Designing a minibinder against a DUF5666 protein

The target was a DUF5666 domain-containing protein from Pseudomonadota, and the sequence used here may be just one domain of it.

Target sequence: MQMPQLIRHCLAGLLLMAAGLSAAFAHHGWRWTDDGRFELTARVEKASLGNPHGVLTMDADGSKWVVEVGQPWRNEQAGLTDSMLAKGATLTVVGKRSANAKEQRMKAERIIIDGKNFDLYPERLPDGKK

The binder was a 77-residue miniprotein with three helices.

Starting binder: PSFGERFEEFAKDWSREELEELLRFVQRMQAILFKEVKRLRREGSRRAKRRVRRLIRELMALEVMQDVLLELREAMQ

Co-folded model of the target and the binder:
């Protein structure tokens, strides 16, 4: 007999709580990225903000990029508003690009707008505010 | 093996529907905690600031959990 669904949810909840306390899980959202830090300056063509995280389609001199930004709480904690990420905005994105060289995709650790830093993942940045 | 690898092995026989239910649960928890963070930031007391720091750690944990679940869902394809 399969484990009852209630027991599975309770056990999964306990395991997820334990996982949240383990640094060993910190890489899962970043495993598809290259280890090198990457910087891109581009214009936003489309923004889809929300969960599991925001996604921007960006144009960098005719090259199309997909840029993952934070979940809403991350963006708000950084001081990023939805209007700052709207179509037409020019951003400098600092983060990690896809390890797949044919994929123009990156995950943002920091957004820079008019010289101001918005740290989505300050814990991953050497000079990020903790 | 990492805890994420053990969880993936544990959950590999789960249905896609069960995985989606767990993802929704995580998302609801994130929304609840973030609403509380916003309330406490408006309050601004020293106690509220300590509570906010704790809630941010919990949000980071839920984010990691969500990332693991999303990788499991991708692997089901």
């Amino acid at each position: 007999m399969q484990m009852p669904q209630l027991i599975r949810h309770c056990l999964a909840g306990l395991l997820l709580m334990a996982a949240g306390l383990s640094a060993a899980f910190a890489h899962h959202g970043w495993r598809w990225t290259d280890d090198g830090r990457f910087e891109l300056t581009a214009r936003v063509e489309k923004a889809s903000l929300g969960n599991p995280h925001g996604v921007l389609t960006m144009d960098a001199d005719g090259s199309k990029w997909v840029v993952e930004v934070g979940q809403p709480w991350r963006n708000e904690q950084a001081g990023l508003t939805d209007s700052m990420l709207a179509k037409g905005a020019t951003l400098t994105v600092v983060g990690k690009r896809s390890a797949n060289a044919k994929e123009q995709r990156m995950k943002a650790e920091r957004i820079i707008i008019d010289g101001k830093n918005f740290d989505l993942y300050p814990e991953r940045l050497p000079d990020g505010k903790k | 093996p990492s805890f994420g690898e053990r969880f993936e092995e544990f959950a590999k026989d789960w249905s896609r529907e069960e995985l989606e239910e767990l993802l929704r649960f995580v998302q609801r928890m994130q929304a609840i905690l973030f609403k509380e963070v916003k309330r406490l930031r408006r309050e601004g007391s020293r106690r509220a600031k300590r509570r906010v720091r704790r809630l941010i750690r919990e949000l980071m944990a839920l984010e990691v959990m969500q990332d693991v679940l999303l990788e499991l869902r991708e692997a089901m394809q």

The site on the target included a largely hydrophobic helix around L11 and L15, loops carrying F25, H28, R31, N51 and P52, and the stretch from Q71 to Q77, with K107, Y121 and E123 nearby. All structures and binding effects described here were predicted by computation, and none was measured. In each step, a script mutated the working design, meaning the best binder so far, and the variant was compared with it.

Step 1. Q27H changed a glutamine in the binder's second helix that rested against target N51. The variant scored level with the working design and was not kept. Histidine stayed against N51 and added a hydrogen bond to it, so either polar side chain seemed to suit this loop.

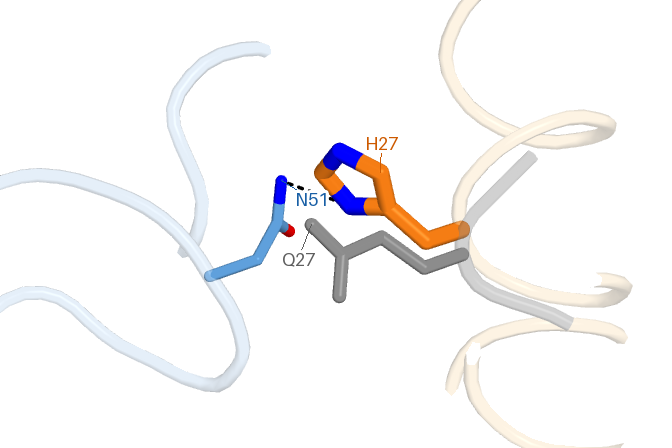
Q27H beside target N51, with the old side chain in gray, the new one in orange and target residues in blue. In every panel, a dashed line is a polar contact in that particular model; the text goes by what most predictions agree on, which may be fewer bonds.

Step 2. S2A/E8M altered the binder's N-terminal loop, where S2 had no steady partner, and its first helix, where E8 grazed target H28. The modelled interface was about as good as before, and the working design stood. Neither new residue made a lasting contact, which probably explained the small effect. Binder L22 also left target L16.

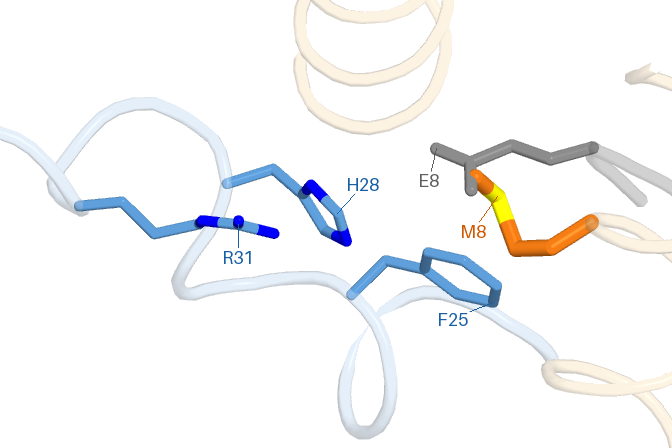
E8M with target F25, H28 and R31.

Step 3. V68T put a hydroxyl on a third-helix side chain that lay against target F25 and H28. The variant scored about the same, so valine stayed. Threonine has nearly the same shape and kept both contacts, suggesting that fit mattered more here than a purely hydrophobic surface.

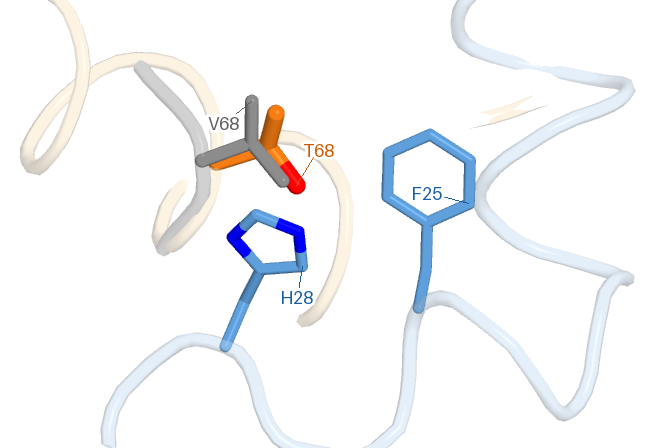
V68T with target F25 and H28.

Step 4. R41Q replaced a second-helix arginine that only brushed target Q77. This variant scored far above the working design and took its place. The shorter, neutral glutamine hydrogen-bonded to Q77, while binder Q66 moved its hydrogen bond from target Q71 to the backbone of target P52. Glutamine may have fitted more easily in this setting, but these modest changes did not explain so large a gain.

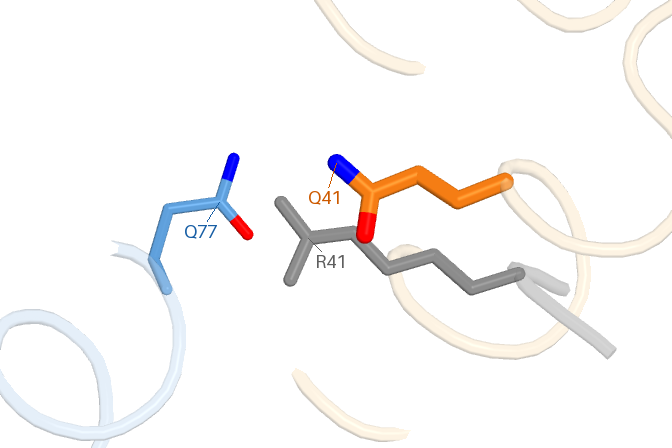
R41Q with target Q77.

Step 5. Q30R/E71H changed two polar binder residues. Q30, in the second helix, hydrogen-bonded to target Q71, and E71, in the third, made a hydrogen bond to target H28 and a salt bridge with target R31. The modelled interface deteriorated sharply, and both mutations were dropped. The arginine hydrogen-bonded to target N51 and merely leaned on Q71, while the histidine made only a hydrogen bond to R31. Losing well-matched polar pairs was a likely cause, though neither mutation could be blamed alone.

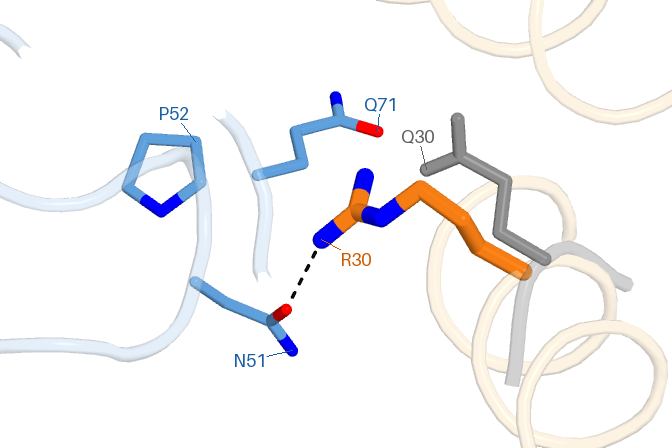
Q30R with target N51, P52 and Q71, the old binder laid onto the new pose.

Step 6. I56F/L69E involved the binder's third helix, where I56 lightly touched target W73 and Q77, and L69 sat against target L16. The variant scored far below the working design and was discarded. It could not be placed reliably on the target, leaving no new contacts to interpret. A charge beside a leucine or the added bulk of phenylalanine could have been responsible.

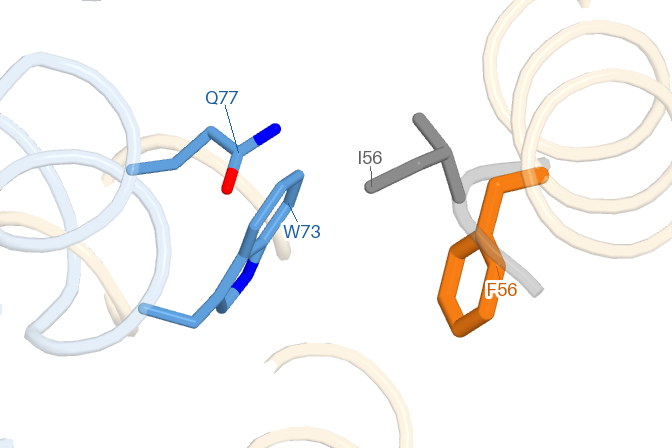
I56F with target W73 and Q77, the variant laid onto the earlier design's pose.

Step 7. D67E lengthened an acidic third-helix residue that lay against target H28 and G29. It scored below the working design and was not adopted. Glutamate kept those contacts and reached target K107 to form a salt bridge. Elsewhere, however, binder K38 lost its salt bridge with target E76, and binder Q27 came away from target N51. Those losses may have outweighed the new charge pair.

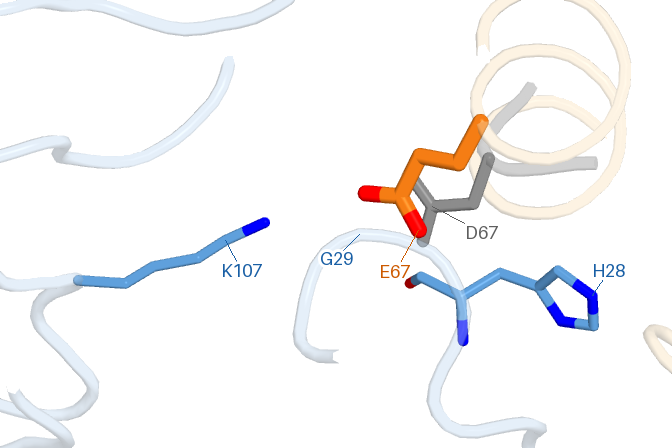
D67E with target H28, G29 and K107.

Step 8. M60E exchanged a third-helix methionine nestled against target W73 and E123. The modelled interface deteriorated, so methionine was retained. The glutamate still touched W73, but its negative charge sat close to that of E123. Repulsion was the likely cost, and one that a neutral methionine avoided.

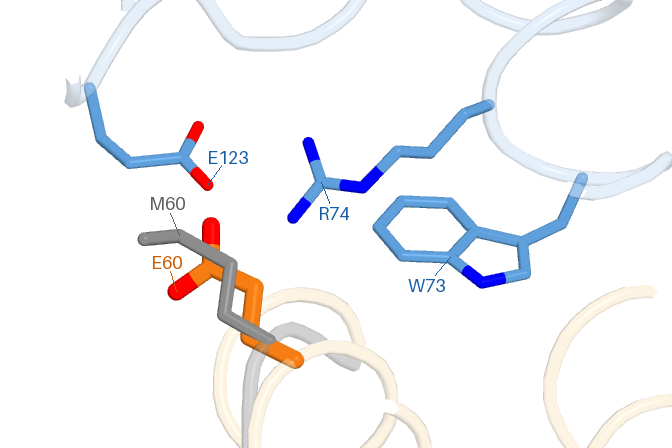
M60E with target W73, R74 and E123.

Step 9. E21D shortened a second-helix glutamate that made glancing contact with target H9. The result scored below the working design and was set aside. Aspartate only skimmed target Q5 and H9, while binder F10 lost contact with target L11 and binder Q66 switched its hydrogen bond back to target Q71. The contacts of the mutated residue offered no clear explanation.

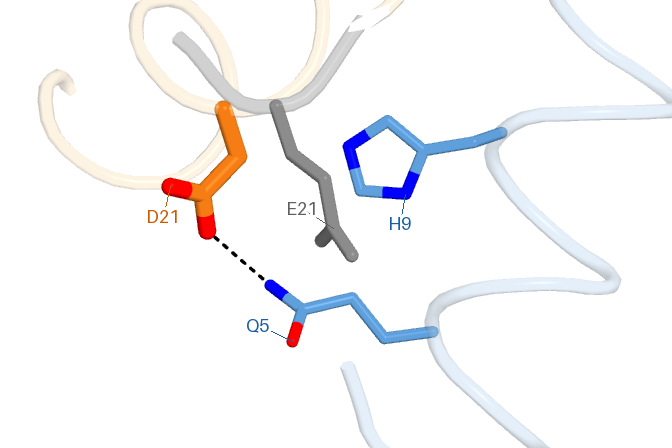
E21D with target Q5 and H9.

Step 10. F3T swapped a first-helix phenylalanine that lay across target L15, A19 and F25. The modelled interface neither improved nor deteriorated appreciably, and phenylalanine stayed. The smaller threonine settled against target A18 and A19, which suggested that an aromatic ring was not essential here.

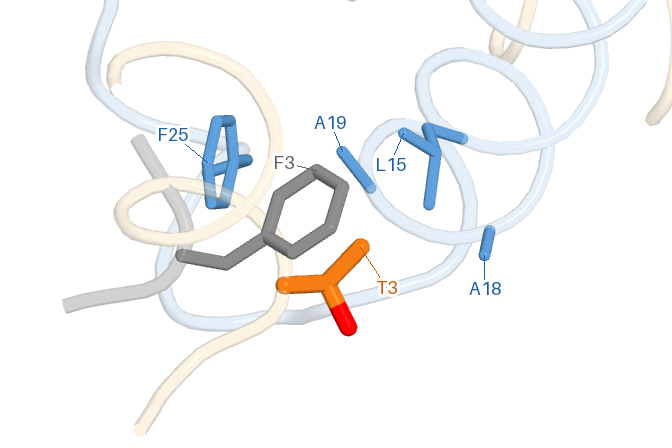
F3T with target L15, A18, A19 and F25.

Step 11. Q66V/D67E changed neighbors in the binder's third helix. Q66 touched target P52 and hydrogen-bonded to its backbone, and D67 lay against target H28 and G29. The pair scored above the working design and was carried forward. Valine packed against target Q71. Glutamate kept the aspartate's contacts, hydrogen-bonded to Q71 and formed a salt bridge with target K107, despite approaching the like charge of target E68. Since D67E alone had scored lower in step 7, valine made the difference, perhaps by leaving the longer acid room to settle.

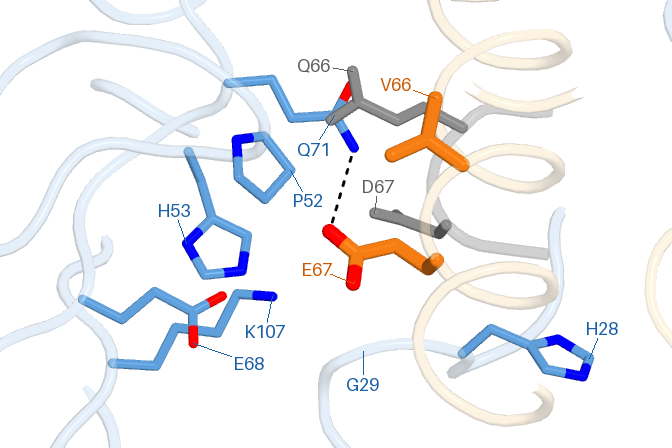
Q66V and D67E with target H28, G29, P52, E68, Q71 and K107.

Step 12. E5D/E21R/E63D placed a mutation in each binder helix. E5 had grazed target H28, and E21 target Q5 and H9. E63 lay against target Q71 and R74, with a backbone hydrogen bond to the former and a salt bridge to the latter. The modelled interface improved, making this the working design. The binder shifted on the target, and D63 kept the glutamate's interactions while adding hydrogen bonds to target Q71 and W73 and packing against W73. Binder D5 hydrogen-bonded to target H27 and H28 and paired with target R31, whereas binder R21 had no steady partner. The shorter acids plausibly allowed a closer polar fit, but no mutation was isolated.

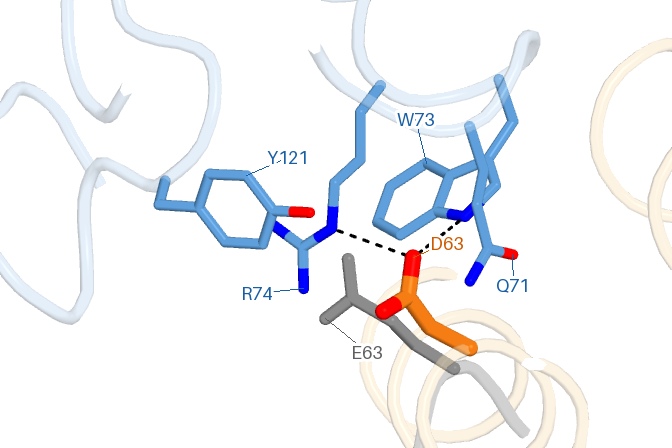
E63D with target Q71, W73, R74 and Y121.

Step 13. Q27L/L59Y/V64E altered binder Q27, which hydrogen-bonded to target N51 and the P52 backbone, and the third-helix residues L59 and V64, which touched target W73 and F25 respectively. The variant fell far below the working design and was dropped. No dependable binding arrangement was predicted. Lost hydrogen bonds, crowding at the tryptophan and a charge against the phenylalanine were all possible causes.

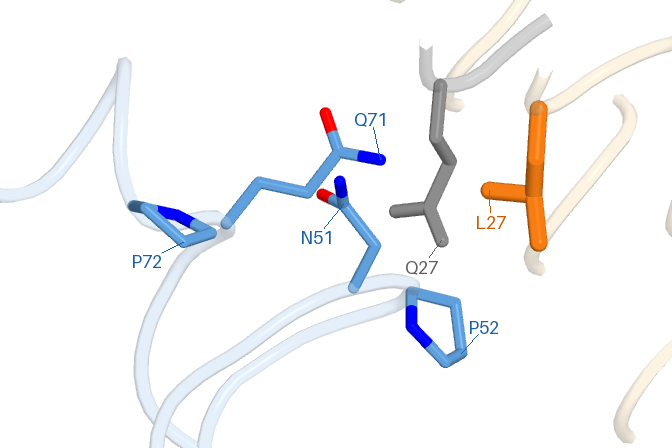
Q27L with target N51, P52, Q71 and P72.

Step 14. W14F/Q41R/E67D changed a binder loop residue and restored two starting residues. W14 had brushed target I7, Q41 now only brushed target Q77, and E67 touched target H28 and G29 while pairing with K107. The variant scored on a par with the working design, which was retained. Phenylalanine found no steady contact, arginine hydrogen-bonded to Q77, and aspartate hydrogen-bonded to target Q71, losing both the salt bridge and the closeness to target E68. Either the effects offset one another, or glutamine's advantage in step 4 depended on the earlier setting.

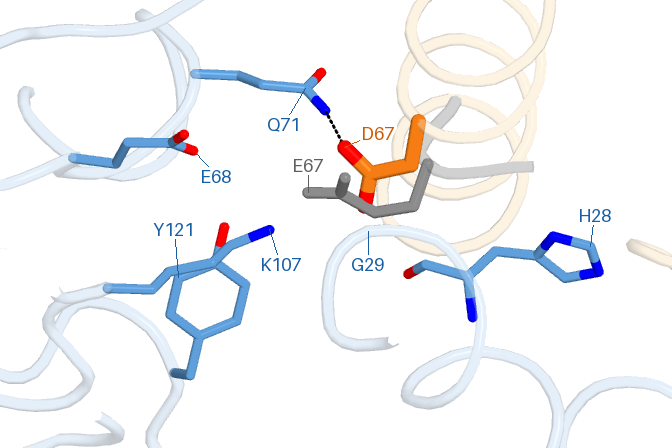
E67D with target H28, G29, E68, Q71 and K107.

Step 15. S2T added a methyl group to a binder loop serine that by now rested on target A24. The modelled interface was essentially no better or worse, and serine remained. Threonine touched target F25 instead. As in step 2, this end of the binder appeared to tolerate different small residues.

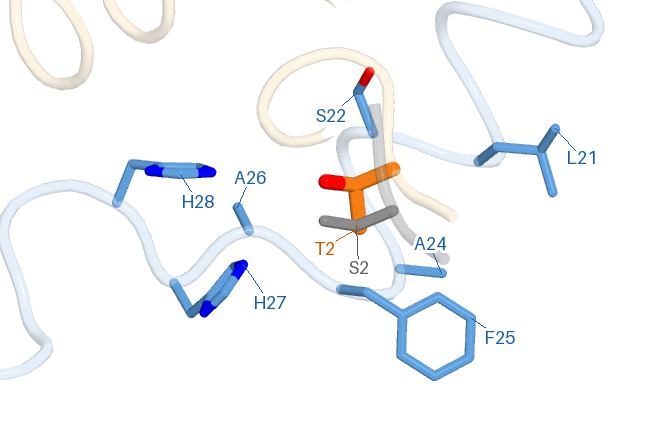
S2T with target residues including L21, A24, F25 and H28.

Step 16. D63L put a hydrophobic residue of similar size in place of the third-helix aspartate that engaged target Q71, W73 and R74. The modelled interface deteriorated severely, and the mutation was rejected. The binder's position on the target became uncertain. A leucine side chain can make neither hydrogen bonds nor a salt bridge, which probably left this polar pocket unsatisfied.

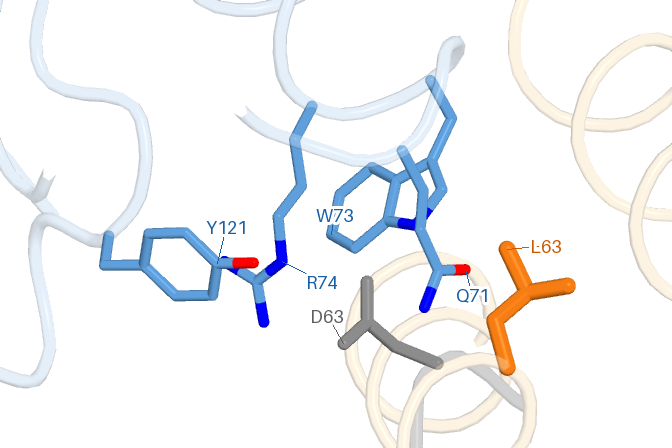
D63L with target Q71, W73, R74 and Y121, the variant laid onto the earlier design's pose.

Step 17. D63N gave the same aspartate, with its bonds to target Q71, W73 and R74, a neutral replacement of almost identical shape. It scored far below the working design, so aspartate stayed. Asparagine hardly reached Q71 and R74. Binder D5 also lost hydrogen bonds at target H27 and H28, and binder M60 left target W73. With both glutamate and aspartate accepted here, but neither leucine nor asparagine, negative charge seemed to be the key property.

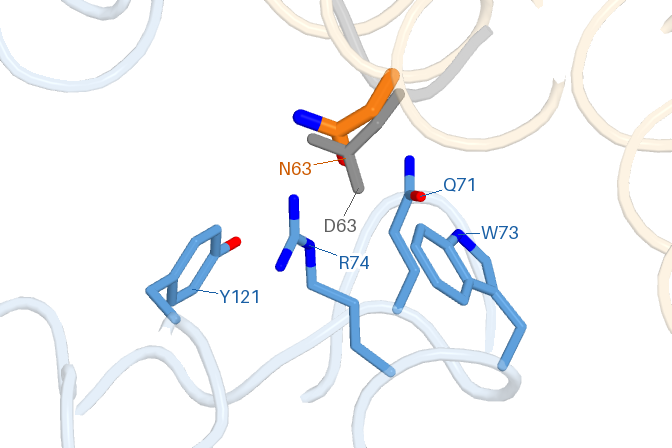
D63N with target Q71, W73, R74 and Y121.

Step 18. Q41E/M65A/V66Q changed binder Q41, in light contact with target Q77, and the third-helix residues M65 and V66, which lay against target L11 and Q71 respectively. The combination scored below the working design and was not kept. Glutamate hydrogen-bonded to Q77, alanine touched target L16, and glutamine met target P52 and hydrogen-bonded to Q71. The binder shifted, and its D5 lost hydrogen bonds at target H27 and H28. Reduced hydrophobic bulk on the third helix may have contributed, though the three effects could not be separated.

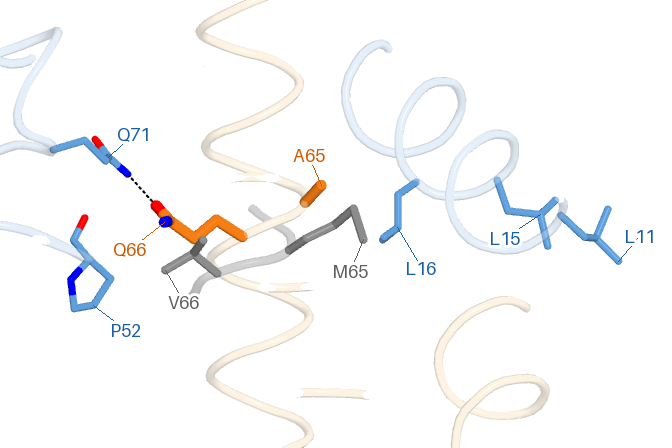
M65A and V66Q with target L11, L15, L16, P52 and Q71.

The best design overall was the one from step 12, which carried E5D/E21R/R41Q/E63D/Q66V/D67E. It scored far above the starting binder, and its interface was predicted with confidence.

Final binder: PSFGDRFEEFAKDWSREELERLLRFVQRMQAILFKEVKRLQREGSRRAKRRVRRLIRELMALDVMVEVLLELREAMQ

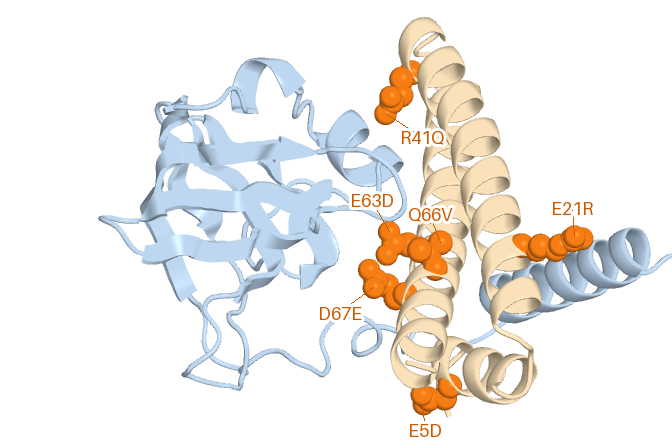
The final complex, with the target in pale blue, the binder in pale orange and side chains that differ from the start as orange spheres.

The predictions favored, most clearly, an acid at binder position 63, facing target Q71, W73 and R74. Aspartate made the richest contacts there, and even its closest neutral counterpart was very costly. Other binder acids met the target's positive charges too: D5 and E71 paired with target R31 and hydrogen-bonded to target H28, while E67 reached target K107. That last glutamate was favored with a compact valine at binder position 66, but not alongside glutamine. Binder Q27 and Q30 supplied neutral hydrogen bonds to target N51 and Q71. Glutamine at binder position 41, near target Q77, gave a large predicted gain that may have depended on context.

Around these polar contacts, the favored design used hydrophobic side chains. Binder F34, L59 and M60 gathered around target W73, binder V64 covered target F25, and binder L70 met target P52. Binder F3, F7, L22, F25, L62 and M65 lined the target's hydrophobic helix. Binder positions 2, 3 and 68 each tolerated threonine.

The predictions argued against neutralizing binder position 63 or placing an acid at position 60, next to target E123. Less directly, because the mutations came in groups, they warned against charges at binder positions 64 and 69 and against disrupting the polar pairings at 27, 30 and 71. An extra hydrogen bond or salt bridge was not enough by itself to improve predicted binding, and had to be weighed against what changed across the rest of the interface.